Mutating a nanobody against an archaeal thioredoxin

The starting design is a 125-residue nanobody modelled against thioredoxin from Archaea. Nothing here is measured in a lab: structures and outcomes alike are computed predictions.

Target: MPLLDRLNRIVGGTISDLREGSFDDFVEGSRLAFVDFWASWCRPCRAMAPVIRSLAREYTDIAFGKVDTEAERALAERFAVRSIPTYLLFRNGKVVERFPGVATRDRLARKIEKWR

Starting design: DVQLVESGGGSVQAGGSLRLSCAASGKTNLIQTMGWFRQAPGKEREGVAAGFGFPNLKYYADSVKGRFTVSLDNAENTVYLQMNSLKPEDTALYYCAATKNLPLDPLSESNYAYWGQGTQVTVSS

The predicted pose of the binder on its target:
Amino acid sequence: MPLLDRLNRIVGGTISDLREGSFDDFVEGSRLAFVDFWASWCRPCRAMAPVIRSLAREYTDIAFGKVDTEAERALAERFAVRSIPTYLLFRNGKVVERFPGVATRDRLARKIEKWR
Amino acid sequence: DVQLVESGGGSVQAGGSLRLSCAASGKTNLIQTMGWFRQAPGKEREGVAAGFGFPNLKYYADSVKGRFTVSLDNAENTVYLQMNSLKPEDTALYYCAATKNLPLDPLSESNYAYWGQGTQVTVSS
Repeated sequence: MPLLDRLNRIVGGTISDLREGSFDDFVEGSRLAFVDFWASWCRPCRAMAPVIRSLAREYTDIAFGKVDTEAERALAERFAVRSIPTYLLFRNGKVVERFPGVATRDRLARKIEKWR
Repeated sequence: DVQLVESGGGSVQAGGSLRLSCAASGKTNLIQTMGWFRQAPGKEREGVAAGFGFPNLKYYADSVKGRFTVSLDNAENTVYLQMNSLKPEDTALYYCAATKNLPLDPLSESNYAYWGQGTQVTVSS
């Protein structure tokens, strides 16, 4: 069992804060990466935080990250994120799913399972 | 780094067809968008066609709509341009380009970080 997988299971719910300088390594470094584009003023984003943490606890083989669109406008522009929350699923560095707006846990989990 | 190699250029009479190919190699995992640009002698380079790996959306310059088809093989990091009903006005050096971005205007060359050397297409009357 890879060390990262083991640590994720122990602590659970780890979600990395991503910046322009660390983003590429993060999404390329995992077979699957789930990225949450958010902002502190965004009430729907805050409401979704427990859902994303729950997914991170369940899917310890998947990298979870978040991007503060206020601090990282270039990343939001790079992926045409025009509204928040927006969630992107990356497989080996390439976008394979996009979820604009609030989504149910079941909908997010189904797409994670599709690419797992 | 990313290298792009075009092929399929050549000479053809008006009304003919050509198929261009572009293969990306190197650090290709982060590429999200690939496209085709062209530059005729004495003119600025212009966007011709582009596509995302996801979502599966394609963009065309008005001058080529209905005649050209772009396709992206995301697994092979290869983009194609099928050019039908070619006109002398299509004569240009055709470049393949790639970016890590999903740009709002995929036909704007300023959005592309990686470029091929170009392949010549010549359409005679």

Numbering runs sequentially along each chain, without an antibody scheme. In the binder's CDR1, Leu30 rests against the target's helical Asp24 and Glu28, Thr28 and Ile31 make backbone hydrogen bonds to target Lys94, and Gln32 hydrogen-bonds to the backbone of target Gly93 and Val95. CDR2 lays Phe54 along the target strand from Val95 to Glu97. In CDR3, Lys100 forms a salt bridge with target Asp24, while Leu102 shares a backbone hydrogen bond with target Arg78 and leans on target Phe79.

Trial 1. As long as glycine in place of Phe54 and serine in place of Asn101 are included, the binder is predicted to outbind the starting design. Gly54 gives up the ring's packing and only grazes target Val95 and Val96, while Ser101 touches target Arg78 as the asparagine did. Elsewhere, binder Asn29 gains a backbone hydrogen bond to target Lys94, and binder Leu102 and Leu104 reach target Val95 and Ala80, respectively. Removing the ring may let the loops settle closer, though neither mutation is tested alone. Both enter the running best.

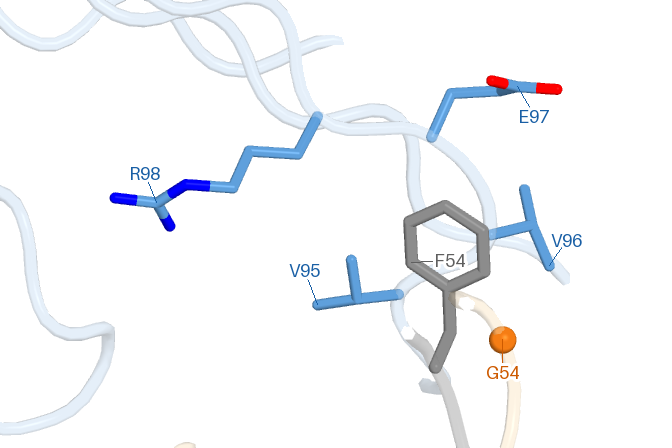
Glycine in place of Phe54 beside target Val95 to Arg98, with the old side chain gray, the new residue orange and the target's residues blue. Only one of the repeated predictions is pictured each time, with dashes for its possible hydrogen bonds; the text goes by what most predictions agree on, which may be fewer bonds.

Trial 2. The predicted effect of proline in place of Ile31 and methionine in place of Leu102 is a large drop in target engagement. No reliable pose emerges, so the new contacts are unknown. Proline lacks an amide hydrogen and restricts the backbone, which could disturb the bond to target Lys94, and flexible methionine may fit less snugly against target Phe79 and Val95. Neither is kept.

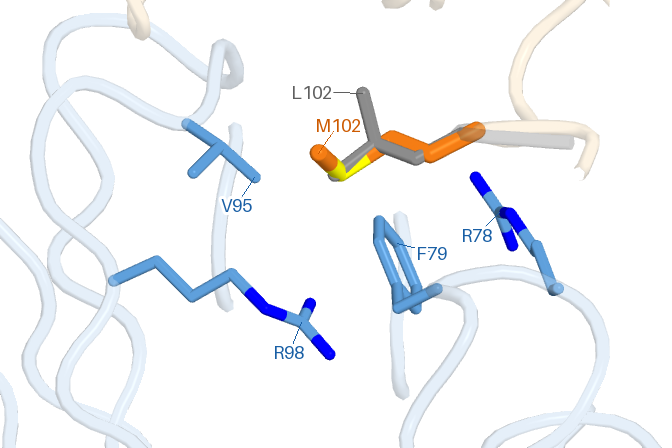
Methionine in place of Leu102, with target Arg78, Phe79, Val95 and Arg98.

Trial 3. With glutamate in place of Phe52 and alanine in place of Gly53, the design is expected to prove a superior binder. Phe52 had no lasting contact, whereas Glu52 forms a salt bridge with target Arg98. Gly53 only brushed target Val95, and Ala53 now sits against target Lys94. Charge pairing, the added methyl group or both may outweigh the packing lost between binder Lys100 and target Arg78. Both mutations carry forward.

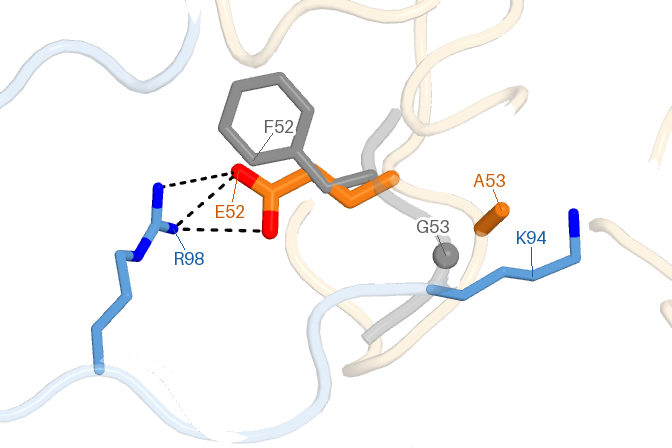
Glutamate in place of Phe52 and alanine in place of Gly53, with target Lys94 and Arg98.

Trial 4. The model suggests that leucine in place of Pro55 enhances recognition of the target. Proline touched only target Val96. Leucine covers target Val95, Val96 and Glu97 and makes a backbone-to-backbone hydrogen bond with that Val95. A freer backbone with an amide hydrogen probably pairs more easily with the strand, and the nonpolar side chain suits the valines. Leu55 is kept, although binder Asn74 loses contact with target Lys94.

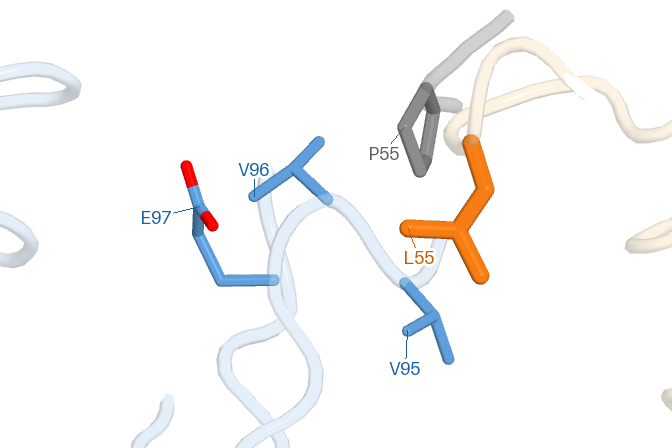
Leucine in place of Pro55, with target Val95, Val96 and Glu97.

Trial 5. The variant with glycine in place of Asn56, lysine in place of Leu57 and arginine in place of Lys100 looks, in the model, like a better binder than the running best. Binder positions 56 and 57 make no consistent contact before or after. Arg100 retains the salt bridge to target Asp24 and the backbone hydrogen bond to target Arg78, whose positive charge lies close to its own. The contacts do not explain the gain. All three carry forward.

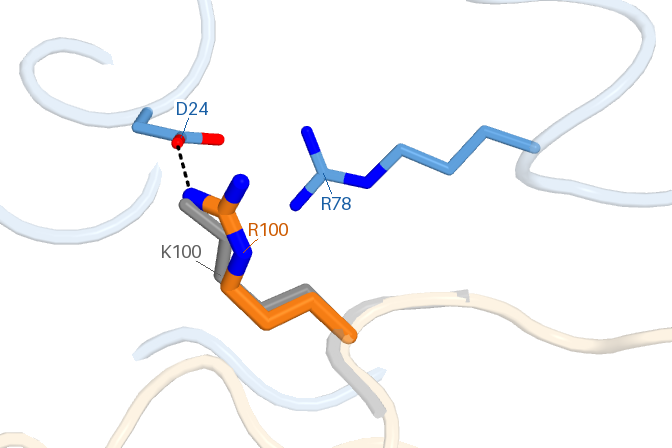
Arginine in place of Lys100, with target Asp24 and Arg78.

Trial 6. If we introduce valine in place of Leu30 and lysine in place of Leu55, we see much looser predicted binding. The pose changes: Val30 meets target Val102 instead of Asp24 and Glu28, and Lys55 has no stable partner. A shorter side chain may miss the helix, and a charged one probably suits the strand's valines poorly. The running best stands.

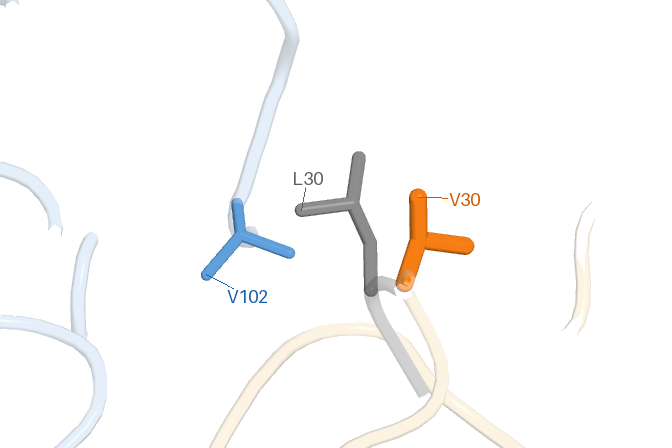
Valine in place of Leu30, with the binders superimposed beside target Val102.

Trial 7. As long as it carries aspartate in place of Thr28, phenylalanine in place of Leu30 and threonine in place of Ser101, the binder is predicted to fall far short of the running best. It sits differently, with Asp28 lacking the bond to target Lys94. Phe30 moves from the helix to target Val102 and Thr104, and Thr101 trades target Arg78 for target Ser83, Ile84 and Pro100. These new contacts apparently cannot replace the old ones. All three are dropped.

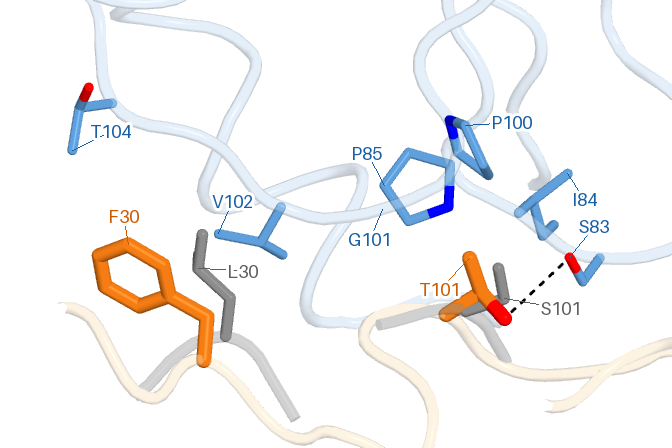
Phenylalanine in place of Leu30 and threonine in place of Ser101, superimposed near target Ser83, Ile84, Pro100, Val102 and Thr104.

Trial 8. The computed effect of arginine in place of Gln32 is sharply reduced engagement. Glutamine lay against target Phe79 and Lys94 while hydrogen-bonding to the backbone of target Gly93 and Val95. With arginine, the binder cannot be placed confidently. A longer, charged side chain probably cannot fit where the neutral amide did. Gln32 stays.

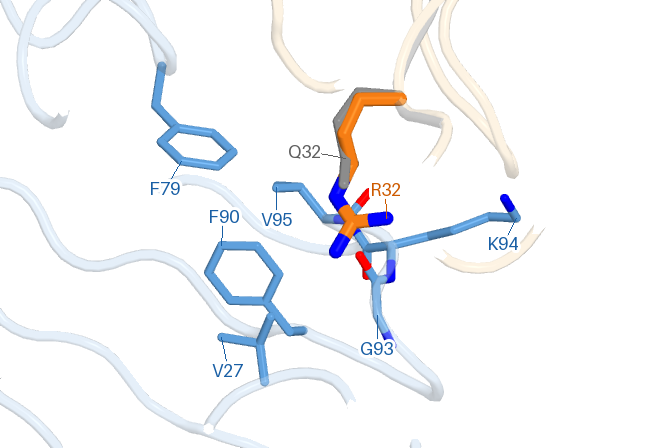
Arginine in place of Gln32, overlaid on the earlier pose near target Phe79, Gly93, Lys94 and Val95.

Trial 9. With glutamate installed in place of Leu55, the design is predicted to be a far inferior binder. The pose shifts, and Glu55 keeps neither the packing nor the backbone bond along the target strand. An acid is plausibly unwelcome against two valines and beside target Glu97. Leu55 stays.

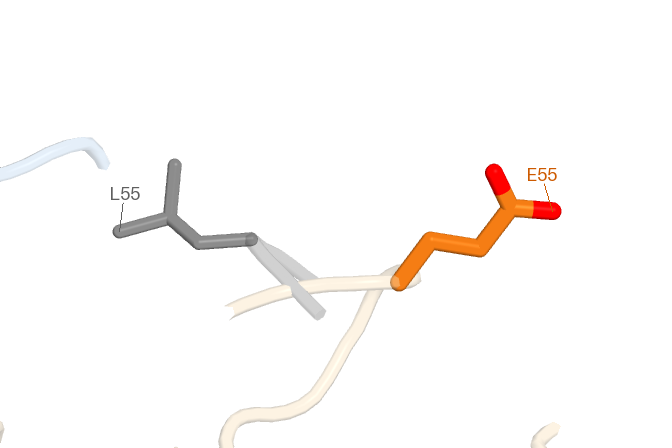
Glutamate in place of Leu55, with the binders superimposed.

Trial 10. The model suggests that tyrosine in place of Arg100 and isoleucine in place of Ser101 greatly hinder recognition. Tyr100 preserves the backbone bond to target Arg78, and Ile101 still touches that residue, but the salt bridge to target Asp24 is gone. That loss is a likely cause, though the bulkier isoleucine may contribute. Neither is kept.

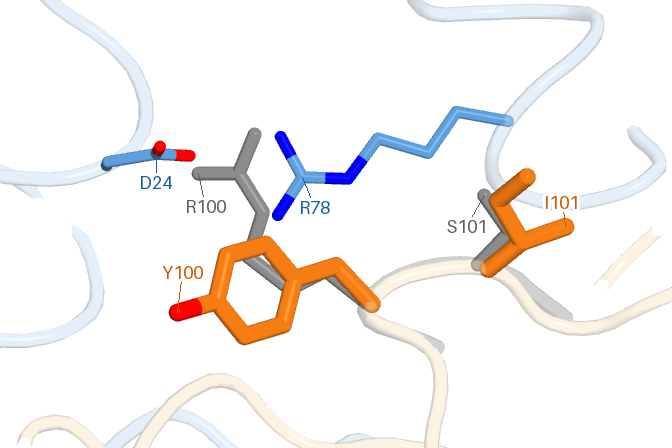
Tyrosine in place of Arg100 and isoleucine in place of Ser101, with target Asp24 and Arg78.

Trial 11. The variant with glutamine in place of Leu30 and threonine in place of Leu102 looks, by prediction, like a much worse binder than the running best. Its placement is uncertain. Both leucines supplied packing, one on target Asp24 and Glu28 and the other on target Phe79 and Val95, which polar replacements may fail to reproduce. Both leucines stay.

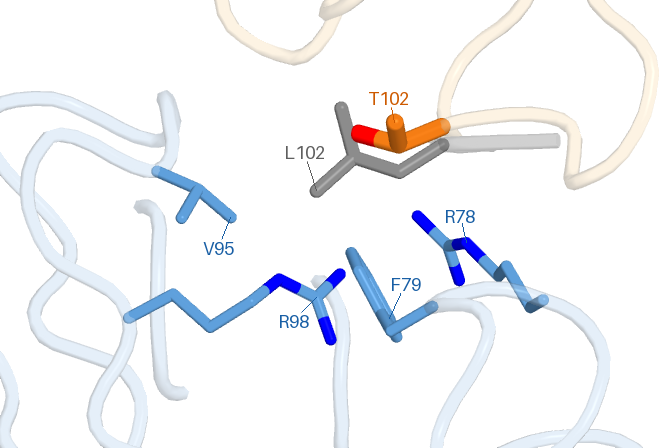
Threonine in place of Leu102, overlaid on the earlier pose near target Arg78, Phe79, Val95 and Arg98.

Trial 12. If we introduce serine in place of Arg100 and glycine in place of Leu102, modelled binding becomes far looser. No dependable pose is found. Serine cannot form the salt bridge to target Asp24, and glycine has no side chain to cover target Phe79 and Val95, so either could be responsible. Both are discarded.

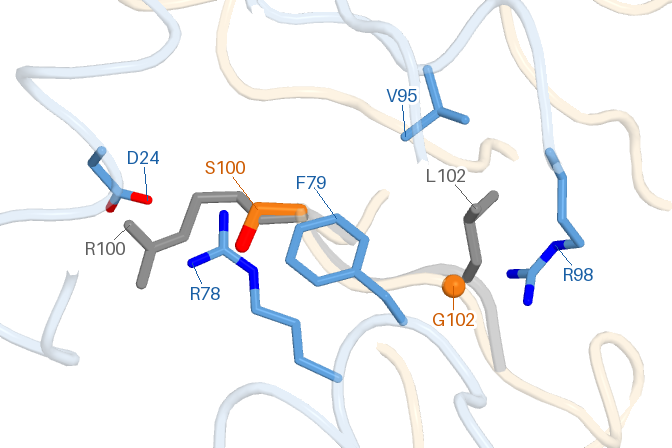
Serine in place of Arg100 and glycine in place of Leu102, overlaid on the earlier pose near target Asp24, Arg78, Phe79 and Val95.

Trial 13. With valine included in place of Leu104, the binder is expected to track the running best closely. The shorter side chain keeps target Ala80 but no longer reaches target Arg82, suggesting that the second contact adds little. The running best keeps Leu104.

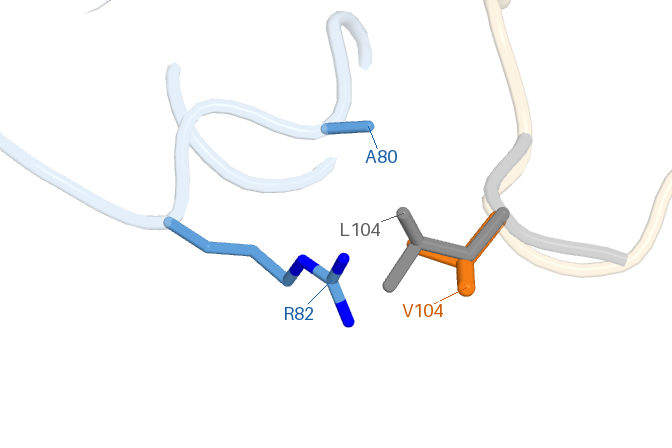
Valine in place of Leu104, with target Ala80 and Arg82.

Trial 14. The predicted effect of tryptophan in place of Gly54 and glutamate in place of Arg100 is much weaker engagement. The model settles on no trustworthy pose. In the earlier arrangement, Glu100 would face the like charge of target Asp24, and tryptophan might crowd target Val95 and Val96. Neither is kept.

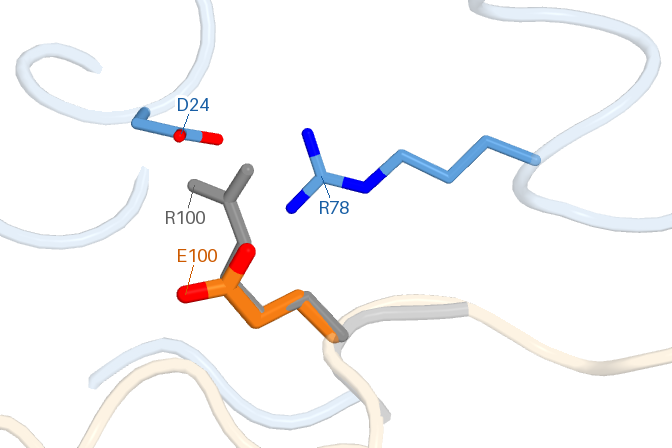
Glutamate in place of Arg100, overlaid on the earlier pose near target Asp24 and Arg78.

Trial 15. With leucine in place of Gly54 and tryptophan in place of Leu104, the design is expected to prove a much poorer binder. In an altered pose, Leu54 leaves the strand and just skims target Arg43. Trp104 lies against target Thr69, Val81, Arg82 and Ile84, bonding backbone to backbone with that Arg82. Added bulk at either position may disfavor the earlier arrangement. Both are dropped.

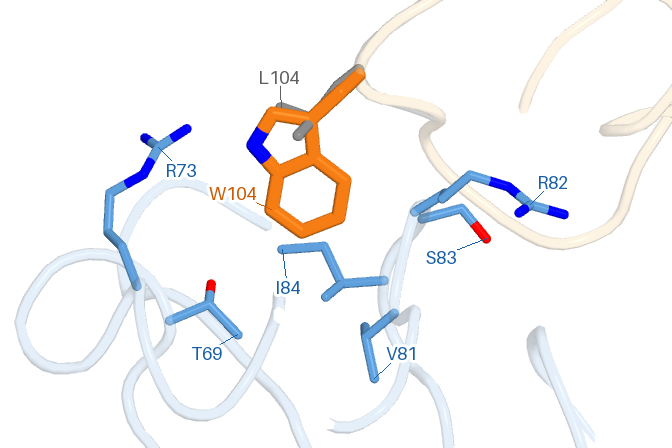
Tryptophan in place of Leu104, superimposed near target Thr69, Val81, Arg82 and Ile84.

The overall best is the design from trial 5, carrying Glu52, Ala53, Gly54, Leu55, Gly56, Lys57, Arg100 and Ser101. It is predicted to bind far better than the start, through a confidently modelled interface.

Final design: DVQLVESGGGSVQAGGSLRLSCAASGKTNLIQTMGWFRQAPGKEREGVAAGEAGLGKKYYADSVKGRFTVSLDNAENTVYLQMNSLKPEDTALYYCAATRSLPLDPLSESNYAYWGQGTQVTVSS

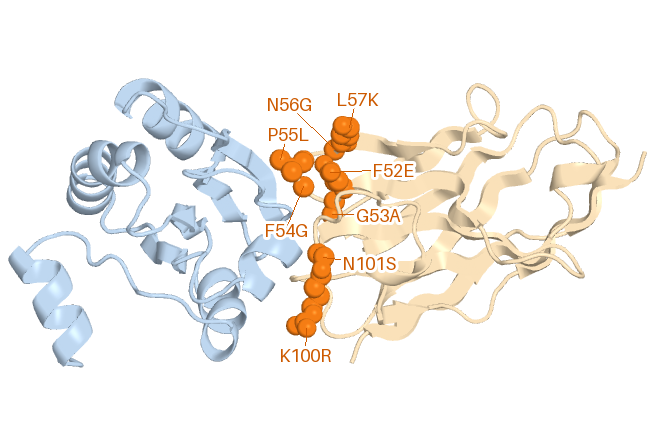
The final complex, with the target pale blue, the binder pale orange and side chains that differ from the start as orange spheres.

Against this target, the predictions favor a binder that holds the target's Lys94 to Glu97 strand together with the neighboring helices. Single mutations give the clearest support for two binder residues: Gln32, a neutral amide bonding to the target backbone, and Leu55, a nonpolar residue pairing with the strand. Combined mutations suggest keeping leucines at binder positions 30 and 102, a positive charge at 100 facing target Asp24, small residues at 53, 54 and 101, and the CDR1 backbone bonds to target Lys94. Binder Glu52 is less certain, since its salt bridge is not among the final contacts, and position 104 accepts leucine or valine. The predictions disfavor arginine at binder position 32 and charge at 55 and, more tentatively, proline at 31, a neutral or acidic residue at 100, and extra bulk at 54 or 104.